# Editing a minibinder against a Brevundimonas CopC domain-containing protein

Target: MIRFMPIAVASALALSASPVLSHARLVSATPASGAVVSAPRTISLTFSERFAAPFSNVEVEDGRGRAIALTKTVSEDGKTLGGSFAAPLSAGTYRVTWAIAAADGHRMTGNYSFTVR

Starting binder: QQEEEEFEQEFQQLEQELQQLMQQAQQADDLGLSGDLLRKLRFLRRQFRRFYRQFKRRFRRNGGRSRKKFKEFKKDFKDYLREFLRRNQ

This is the structural model for those sequences.
């Protein structure tokens, strides 16, 4: 069940892309880029187009560049890529790196950071 | 080592399934029915080969952990291909 909908505020900013057949892009993320959050247990990235789950991934690194173990999840509509952490994240800055193989035949990548207090 | 060879064989089997789909798509493309399907399958094959190389580089002597990751990939891959074909008929 995808019930973290209160965090979909960024989705309103992405409504303009429909008339242009643009490449897949990151529409929203939780935690969001630049966010300051407490002890998150999950991460979720929603894209504008469907992606190939087996070839798409998200990685999270702490401030020392160490990879944080996560269990990958993909929504049934194929547009939300996420993961759950083995334990809530401790205080610090985290870098998220993502890559998707979009259904239209393009591979897209990106990164952003968030802070855990 | 034996575990790496087992994974290589399983990846080859999956790639063969993808190649069979590409042969079917080539027949449809020859009839003018779907040019985009073949191009998208070639993209998926390229992504498949990329994934395999990354998996092989990060492979460790851990039958449970590496095997769990492969089983998850295999399920995701087969599920994705089935839905992909349904969407591209």
């Amino acid at each position: 069940m995808i019930r973290f909908m209160p965090i979909a505020v960024a989705s309103a900013l992405a409504l303009s892309a429909s008339p242009v057949l643009s490449h897949a892009r990151l529409v929203s993320a939780t935690p969001a880029s630049g966010a300051v959050v407490s002890a998150p247990r999950t991460i979720s990235l929603t894209f504008s187009e469907r992606f190939a789950a087996p070839f798409s991934n998200v990685e999270v690194e702490d401030g020392r560049g160490r990879a944080i173990a996560l269990t990958k999840t993909v929504s049934e509509d194929g547009k939300t890529l996420g993961g759950s952490f083995a334990a809530p994240l401790s205080a610090g800055t985290y870098r998220v790196t993502w890559a998707i193989a979009a259904a239209d035949g393009h591979r897209m990548t990106g990164n952003y950071s968030f802070t855990v207090r | 080592q034996q575990e790496e060879e087992e994974f290589e064989q399983e990846f080859q089997q999956l790639e063969q399934e993808l190649q069979q789909l590409m042969q079917q798509a080539q027949q449809a493309d020859d009839l003018g029915l779907s040019g985009d399907l073949l191009r998208k399958l070639r993209f998926l094959r390229r992504q498949f080969r990329r994934f395999y190389r990354q998996f092989k580089r990060r492979f460790r002597r851990n039958g449970g952990r590496s095997r769990k990751k492969f089983k998850e990939f295999k399920k995701d891959f087969k599920d994705y291909l089935r839905e992909f074909l349904r969407r591209n008929q």

All structures and binding effects here are computed, not measured.

## Mutant 1

Is the binder carrying p.Arg39Phe, p.Phe73Met and p.Asp76Glu a gain, a loss or neutral for predicted binding?

Prediction: A large loss. In the starting binder, Arg39 grazes target Asp104, Phe73 rests on target Pro54 and Phe55, and Asp76 meets that same proline. The mutant cannot be placed reliably on the target, and no single edit can be blamed. The starting design remains the incumbent, the best so far.

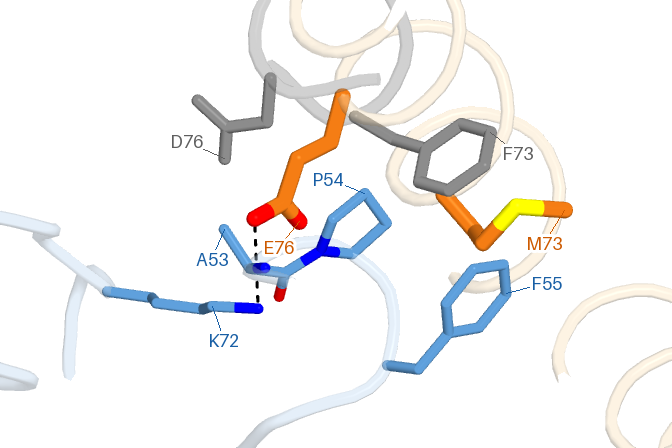
Binder edits p.Asp76Glu and p.Phe73Met, with old side chains gray, new ones orange, and target Ala53, Pro54, Phe55 and Lys72 blue. Only one of the repeated predictions is pictured each time, with dashes for its possible hydrogen bonds; the text follows the consensus of the predictions, so the two can differ.

## Mutant 2

Does p.Gln54Glu weaken or strengthen the modelled association?

Prediction: It does neither appreciably. Binder Gln54, on helix 2, makes no lasting contact with the target, and neither does glutamate. The added charge apparently finds no partner, and the edit is not kept.

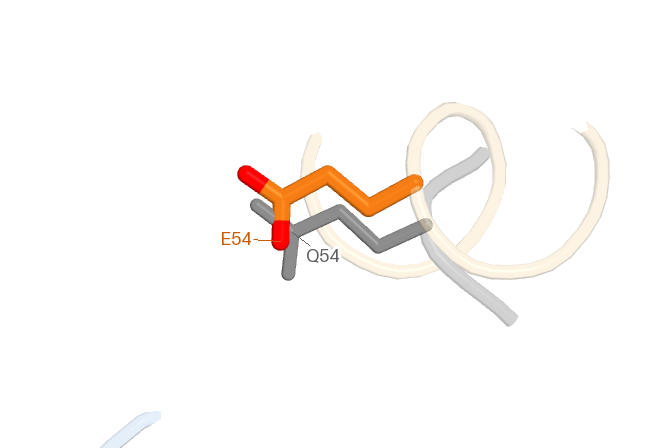
Binder edit p.Gln54Glu, with no target residue near enough to draw.

## Mutant 3

What happens to predicted binding when the binder carries p.Phe73Leu?

Prediction: It probably deteriorates sharply. Binder Phe73, on helix 3, lies against target Pro54 and Phe55, while the leucine mutant has no dependable docking arrangement. Leucine is hydrophobic but smaller and branched, suggesting that these target rings favor a broad aromatic face. The incumbent stays.

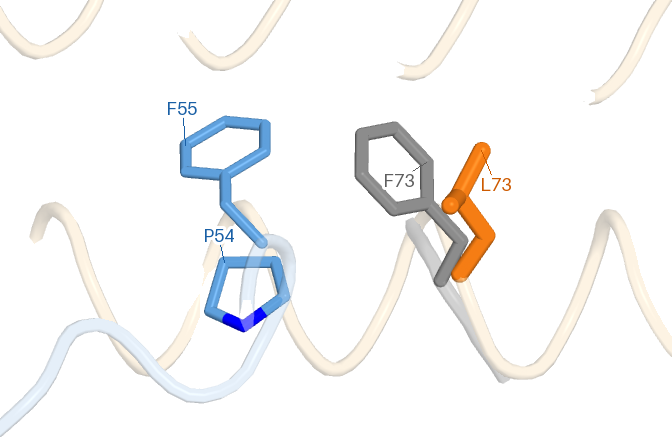
Binder edit p.Phe73Leu overlaid on the incumbent's pose, with target Pro54 and Phe55.

## Mutant 4

Would dropping p.Gln47Ile from the panel mean missing a better predicted binder?

Prediction: No, drop it; expected binding declines steeply. Binder Gln47, on helix 2, sits against target Phe55 and Ala101 and hydrogen-bonds to target Arg107. With isoleucine, no convincing complex emerges. Its side chain cannot make that bond, and its branching near the backbone may also fit poorly.

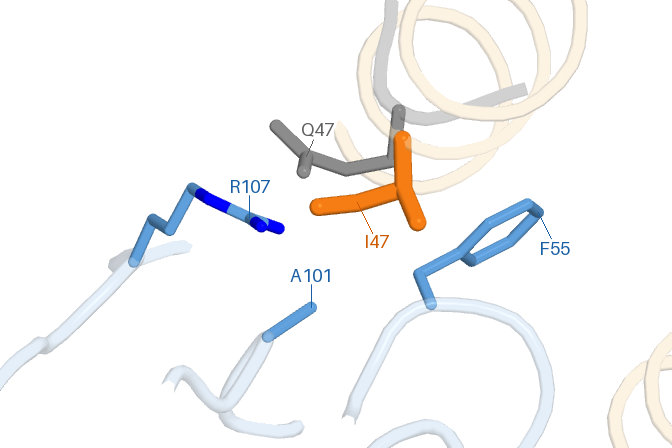
Binder edit p.Gln47Ile overlaid on the incumbent's pose, with target Phe55, Ala101 and Arg107.

## Mutant 5

Is p.Asp76Glu alone a gain, a loss or neutral for predicted binding?

Prediction: A gain. On helix 3, binder Asp76 touches only target Pro54. Glutamate preserves that contact, adds target Ala53 and forms a salt bridge with target Lys72. Since the charge is unchanged, the extra methylene probably supplies the necessary reach. This mutant becomes the incumbent, and the loss in mutant 1 now points to its other edits.

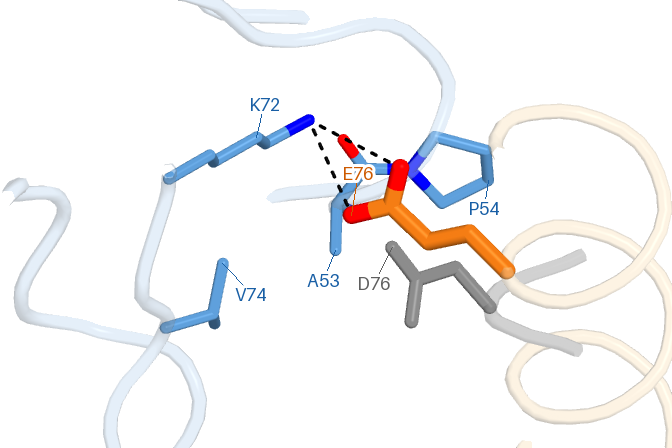
Binder edit p.Asp76Glu with target Ala53, Pro54, Lys72 and Val74.

## Mutant 6

Do p.Gln47Met, p.Phe48Tyr and p.Arg50Gln together weaken or strengthen the modelled association?

Prediction: They weaken it. On helix 2, binder Met47 touches target Phe55 and Arg107 but lacks glutamine's hydrogen bond and its contact with target Ala101. Binder Tyr48 meets target Phe55 as phenylalanine did. Replacing binder Arg50 removes a like charge beside target Arg107, but also the packing against it.

The binder shifts, separating its Phe43 from target His106 and its Glu76 from target Ala53. Lost contacts may outweigh any relief of repulsion. The incumbent stays.

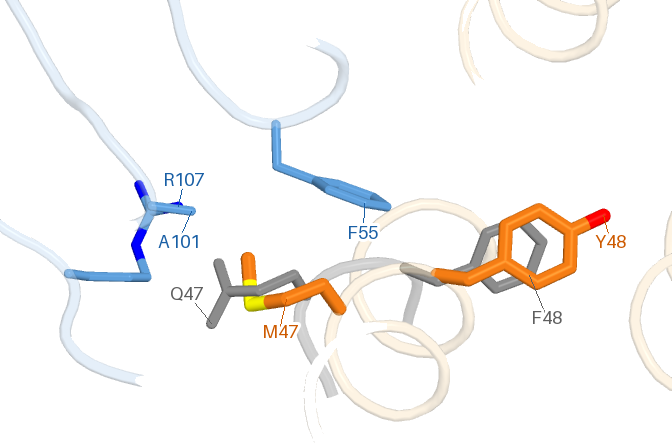
Binder edits p.Gln47Met and p.Phe48Tyr with target Phe55, Ala101 and Arg107.

## Mutant 7

What happens to predicted binding with p.Phe43Tyr, p.Gln47Tyr and p.Tyr80Asp?

Prediction: It probably deteriorates severely. In the incumbent, Phe43 on helix 2 covers target Ala101, Gly105 and His106, Gln47 bonds to target Arg107, and Tyr80 on helix 3 leans on target Ala52 and Pro54. The mutant's placement is uncertain, so crowding along helix 2 and loss of the helix 3 ring are only possible causes. Nothing is kept.

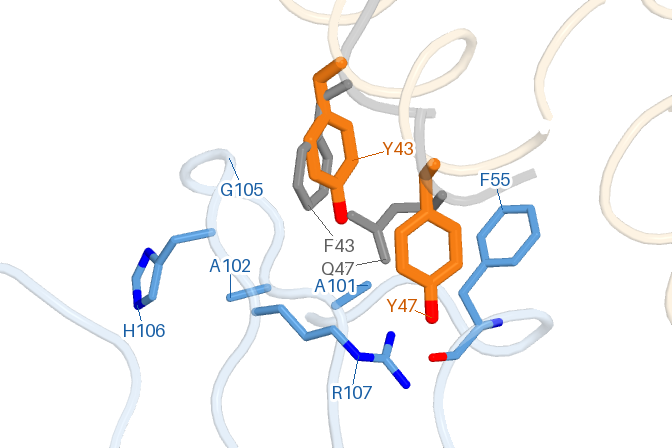
Binder edits p.Phe43Tyr and p.Gln47Tyr overlaid on the incumbent's pose, with target Phe55, Ala101, Gly105, His106 and Arg107.

## Mutant 8

Would discarding the mutant with p.Leu33Asn, p.Phe43Ala and p.Tyr80His mean missing a better predicted binder?

Prediction: No, discard it; expected binding falls greatly. Binder Leu33 lies in a loop without persistent target contact, whereas binder Phe43 and Tyr80 press rings against the target. Shrinking both plausibly removes packing surface, though there is no trustworthy complex to confirm this.

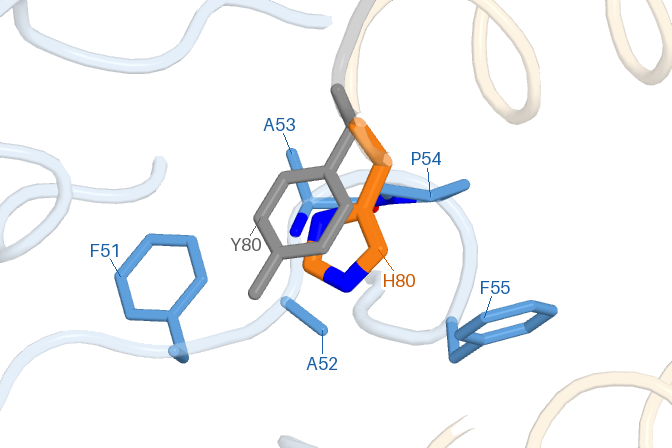
Binder edit p.Tyr80His overlaid on the incumbent's pose, with target Phe51 through Phe55.

## Mutant 9

Is combining p.Gln47Tyr, p.Arg50Lys and p.Glu76Ile a gain, a loss or neutral for predicted binding?

Prediction: A large loss. The incumbent's Gln47 and Arg50 meet target Arg107, and its Glu76 pairs with target Lys72. The mutant finds no clear position. Isoleucine cannot form the salt bridge, tyrosine may overfill glutamine's space, and lysine retains the like charge. The incumbent stays.

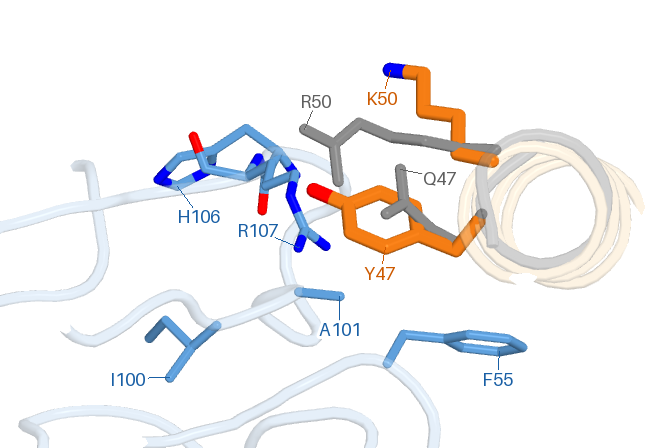
Binder edits p.Gln47Tyr and p.Arg50Lys overlaid on the incumbent's pose, with target Phe55, Ala101 and Arg107.

## Mutant 10

Does p.Gln47Met alone weaken or strengthen the modelled association?

Prediction: It weakens it greatly. Like glutamine, binder Met47 lies against target Phe55 and Ala101, but the hydrogen bond to target Arg107 disappears. Binder Phe43 also loses target His106, and binder Leu44 loses target Phe55. The amide therefore seems to help seat helix 2. The contacts do not explain why mutant 6, which shares this edit, suffers less. The incumbent stays.

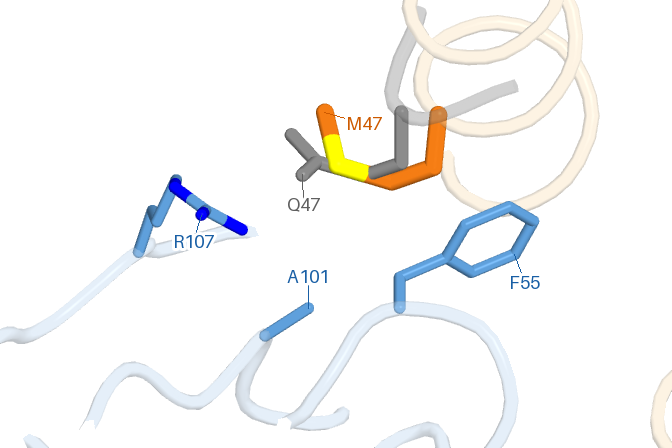
Binder edit p.Gln47Met with target Phe55, Ala101 and Arg107.

## Mutant 11

What happens to predicted binding with p.Phe43Leu, p.Gln47Ala and p.Glu76Asp?

Prediction: It probably deteriorates sharply. Each side chain shrinks, removing the ring over target Gly105 and His106, the amide bonded to target Arg107, and the reach toward target Lys72. No reliable complex results, and the edits' shares cannot be separated. None is kept.

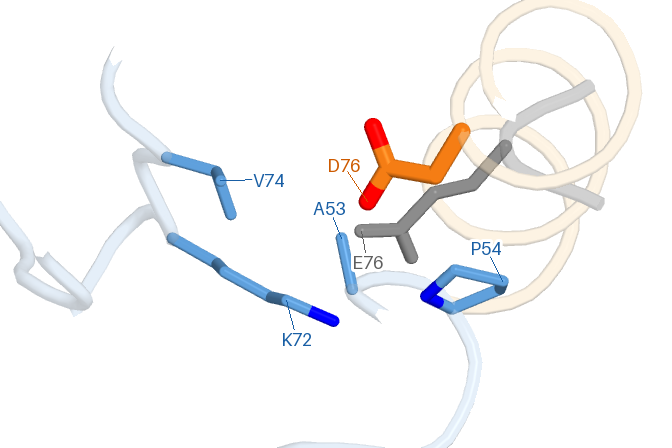
Binder edit p.Glu76Asp with target Ala53, Pro54, Lys72 and Val74.

## Mutant 12

Would leaving out the mutant with p.Phe43Arg, p.Arg50Leu and p.Glu76Arg mean missing a better predicted binder?

Prediction: No, leave it out; expected binding is far poorer. Its docking is unresolved, but one arginine replaces the ring on target Ala101, Gly105 and His106, and another reverses the charge facing target Lys72. These changes likely outweigh any repulsion that leucine relieves near target Arg107.

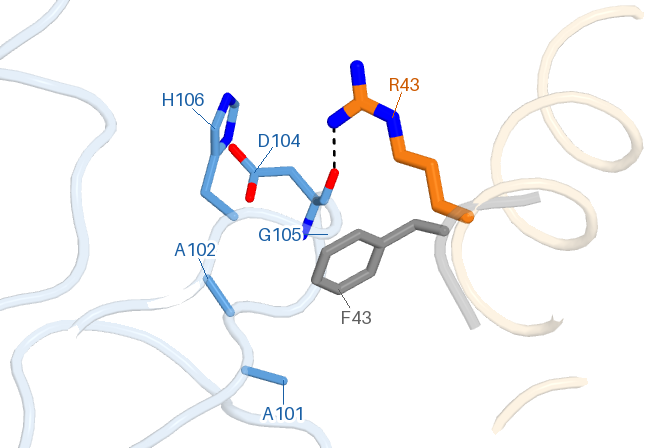
Binder edit p.Phe43Arg with target Ala101, Ala102, Asp104, Gly105 and His106.

## Mutant 13

Is combining p.Leu44Phe, p.Glu76Asp and p.Tyr80Phe a gain, a loss or neutral for predicted binding?

Prediction: A large loss. The incumbent's Leu44, on helix 2, touches target Phe55, and its Tyr80 touches target Ala52 and Pro54. The mutant cannot be positioned with confidence. Aspartate presumably forfeits the bridge to target Lys72, while bulk at binder position 44 or tyrosine's missing hydroxyl may cost more. The incumbent stays.

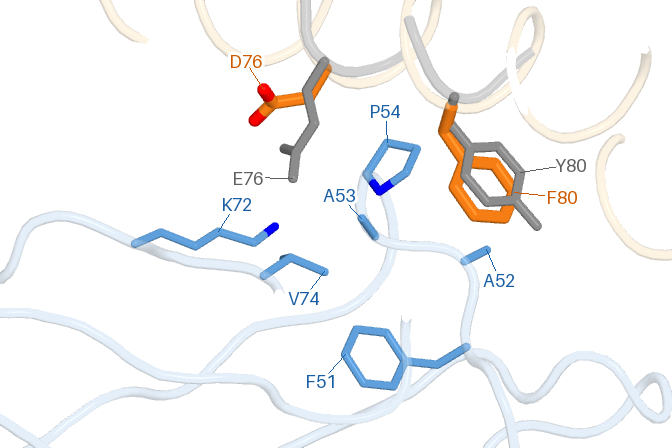
Binder edits p.Tyr80Phe and p.Glu76Asp overlaid on the incumbent's pose, with target Ala52, Ala53, Pro54 and Lys72.

## Mutant 14

Do p.Arg39Glu, p.Phe73Tyr and p.Tyr80Trp weaken or strengthen the modelled association?

Prediction: They weaken it greatly. An acid replaces binder Arg39 on helix 2 near target Asp104, inviting repulsion, and both edited rings beside target Pro54 grow, risking crowding. Without a credible bound structure, either explanation is tentative. Nothing is kept.

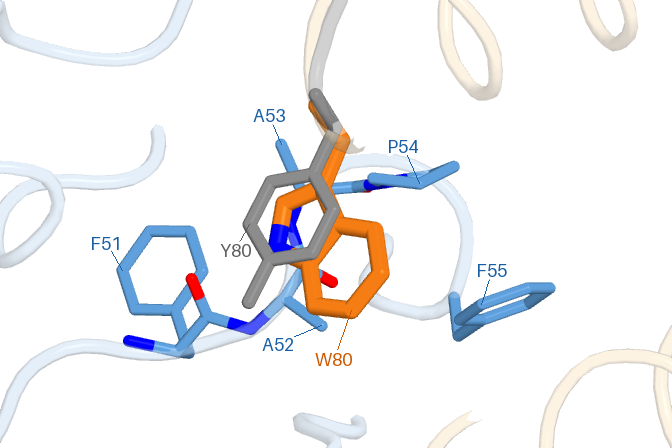
Binder edit p.Tyr80Trp overlaid on the incumbent's pose, with target Phe51 through Phe55.

## Mutant 15

What happens to predicted binding with p.Phe43Ala alone?

Prediction: It probably deteriorates. Binder Phe43 covers target Ala101, Gly105 and His106, whereas alanine merely brushes target Ala103, Asp104 and Gly105. Binder Glu76 gains packing against target Lys72, but binder Gln47 loses its bond to target Arg107, suggesting that the ring also steadies its neighbour. The steeper loss in mutant 8 likely involves its other edits. The incumbent stays.

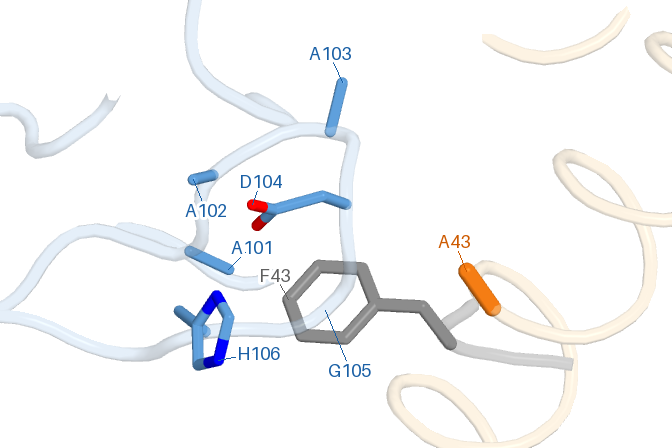
Binder edit p.Phe43Ala with target Ala101 through His106.

## Mutant 16

Would dropping the mutant with p.Lys40Leu, p.Arg65Ala and p.Glu72Gln mean missing a better predicted binder?

Prediction: Yes, keep it; it is expected to bind far better. None of the replaced residues contacts the target consistently. Now binder Leu40, on helix 2, rests against target Asp104, and binder Gln72, on helix 3, grazes target Lys72. Binder Ala65, in a loop, still has no regular partner.

Leucine may extend the packed surface where flexible lysine did not settle, but no mutant isolates it, so the credit belongs to the set. This becomes the incumbent.

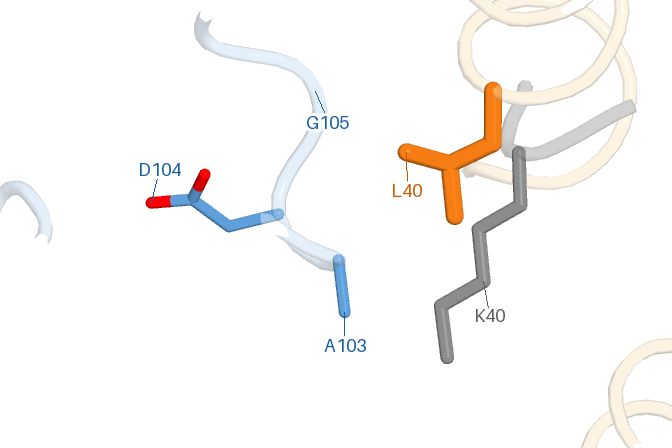
Binder edit p.Lys40Leu with target Ala103, Asp104 and Gly105.

## The resulting design

The best design carries p.Lys40Leu, p.Arg65Ala, p.Glu72Gln and p.Asp76Glu. Its interface is confidently modelled, and its predicted binding far exceeds the starting binder's.

Final binder: QQEEEEFEQEFQQLEQELQQLMQQAQQADDLGLSGDLLRLLRFLRRQFRRFYRQFKRRFRRNGGASRKKFKQFKKEFKDYLREFLRRNQ

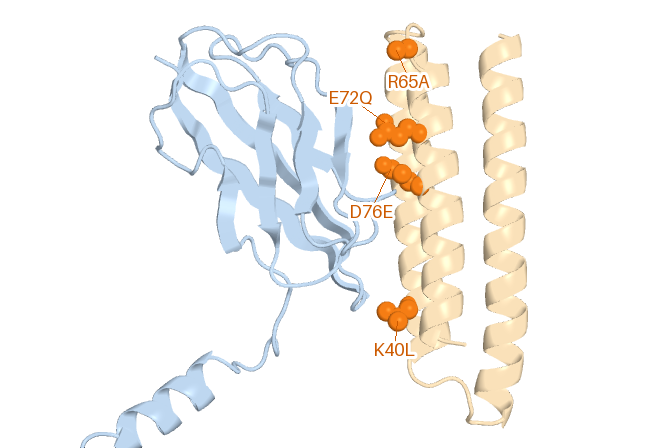
The final complex, with the target pale blue, the binder pale orange and side chains that differ from the start as orange spheres.

## What this target wants

The predictions favor a hydrophobic, largely aromatic surface around target Pro54 and Phe55, supplied by binder Leu44, Phe48, Phe51, Phe73, Phe77 and Tyr80. Of these, only Phe73 is edited alone, and leucine substitutes poorly. They also favor binder Phe43, whose ring in the final complex spans target Ala101 and Gly105 through Arg107.

The preferred polar side chains are binder Gln47, whose amide bonds to target Arg107, and binder Glu76, an acid long enough to reach target Lys72. Binder Arg58 pairs with target Glu59, and binder Arg39 ends up hydrogen-bonded to the backbone of target Asp104, though neither contribution is isolated. Binder Leu40, Ala65 and Gln72 are favored as a group.

The predictions argue against shrinking binder Phe43 or Phe73, making binder Gln47 hydrophobic, or shortening binder Glu76. Binder Arg50 sits near a like charge, but every mutant replacing it also alters key contacts and fares worse, so the value of removing that charge remains unknown.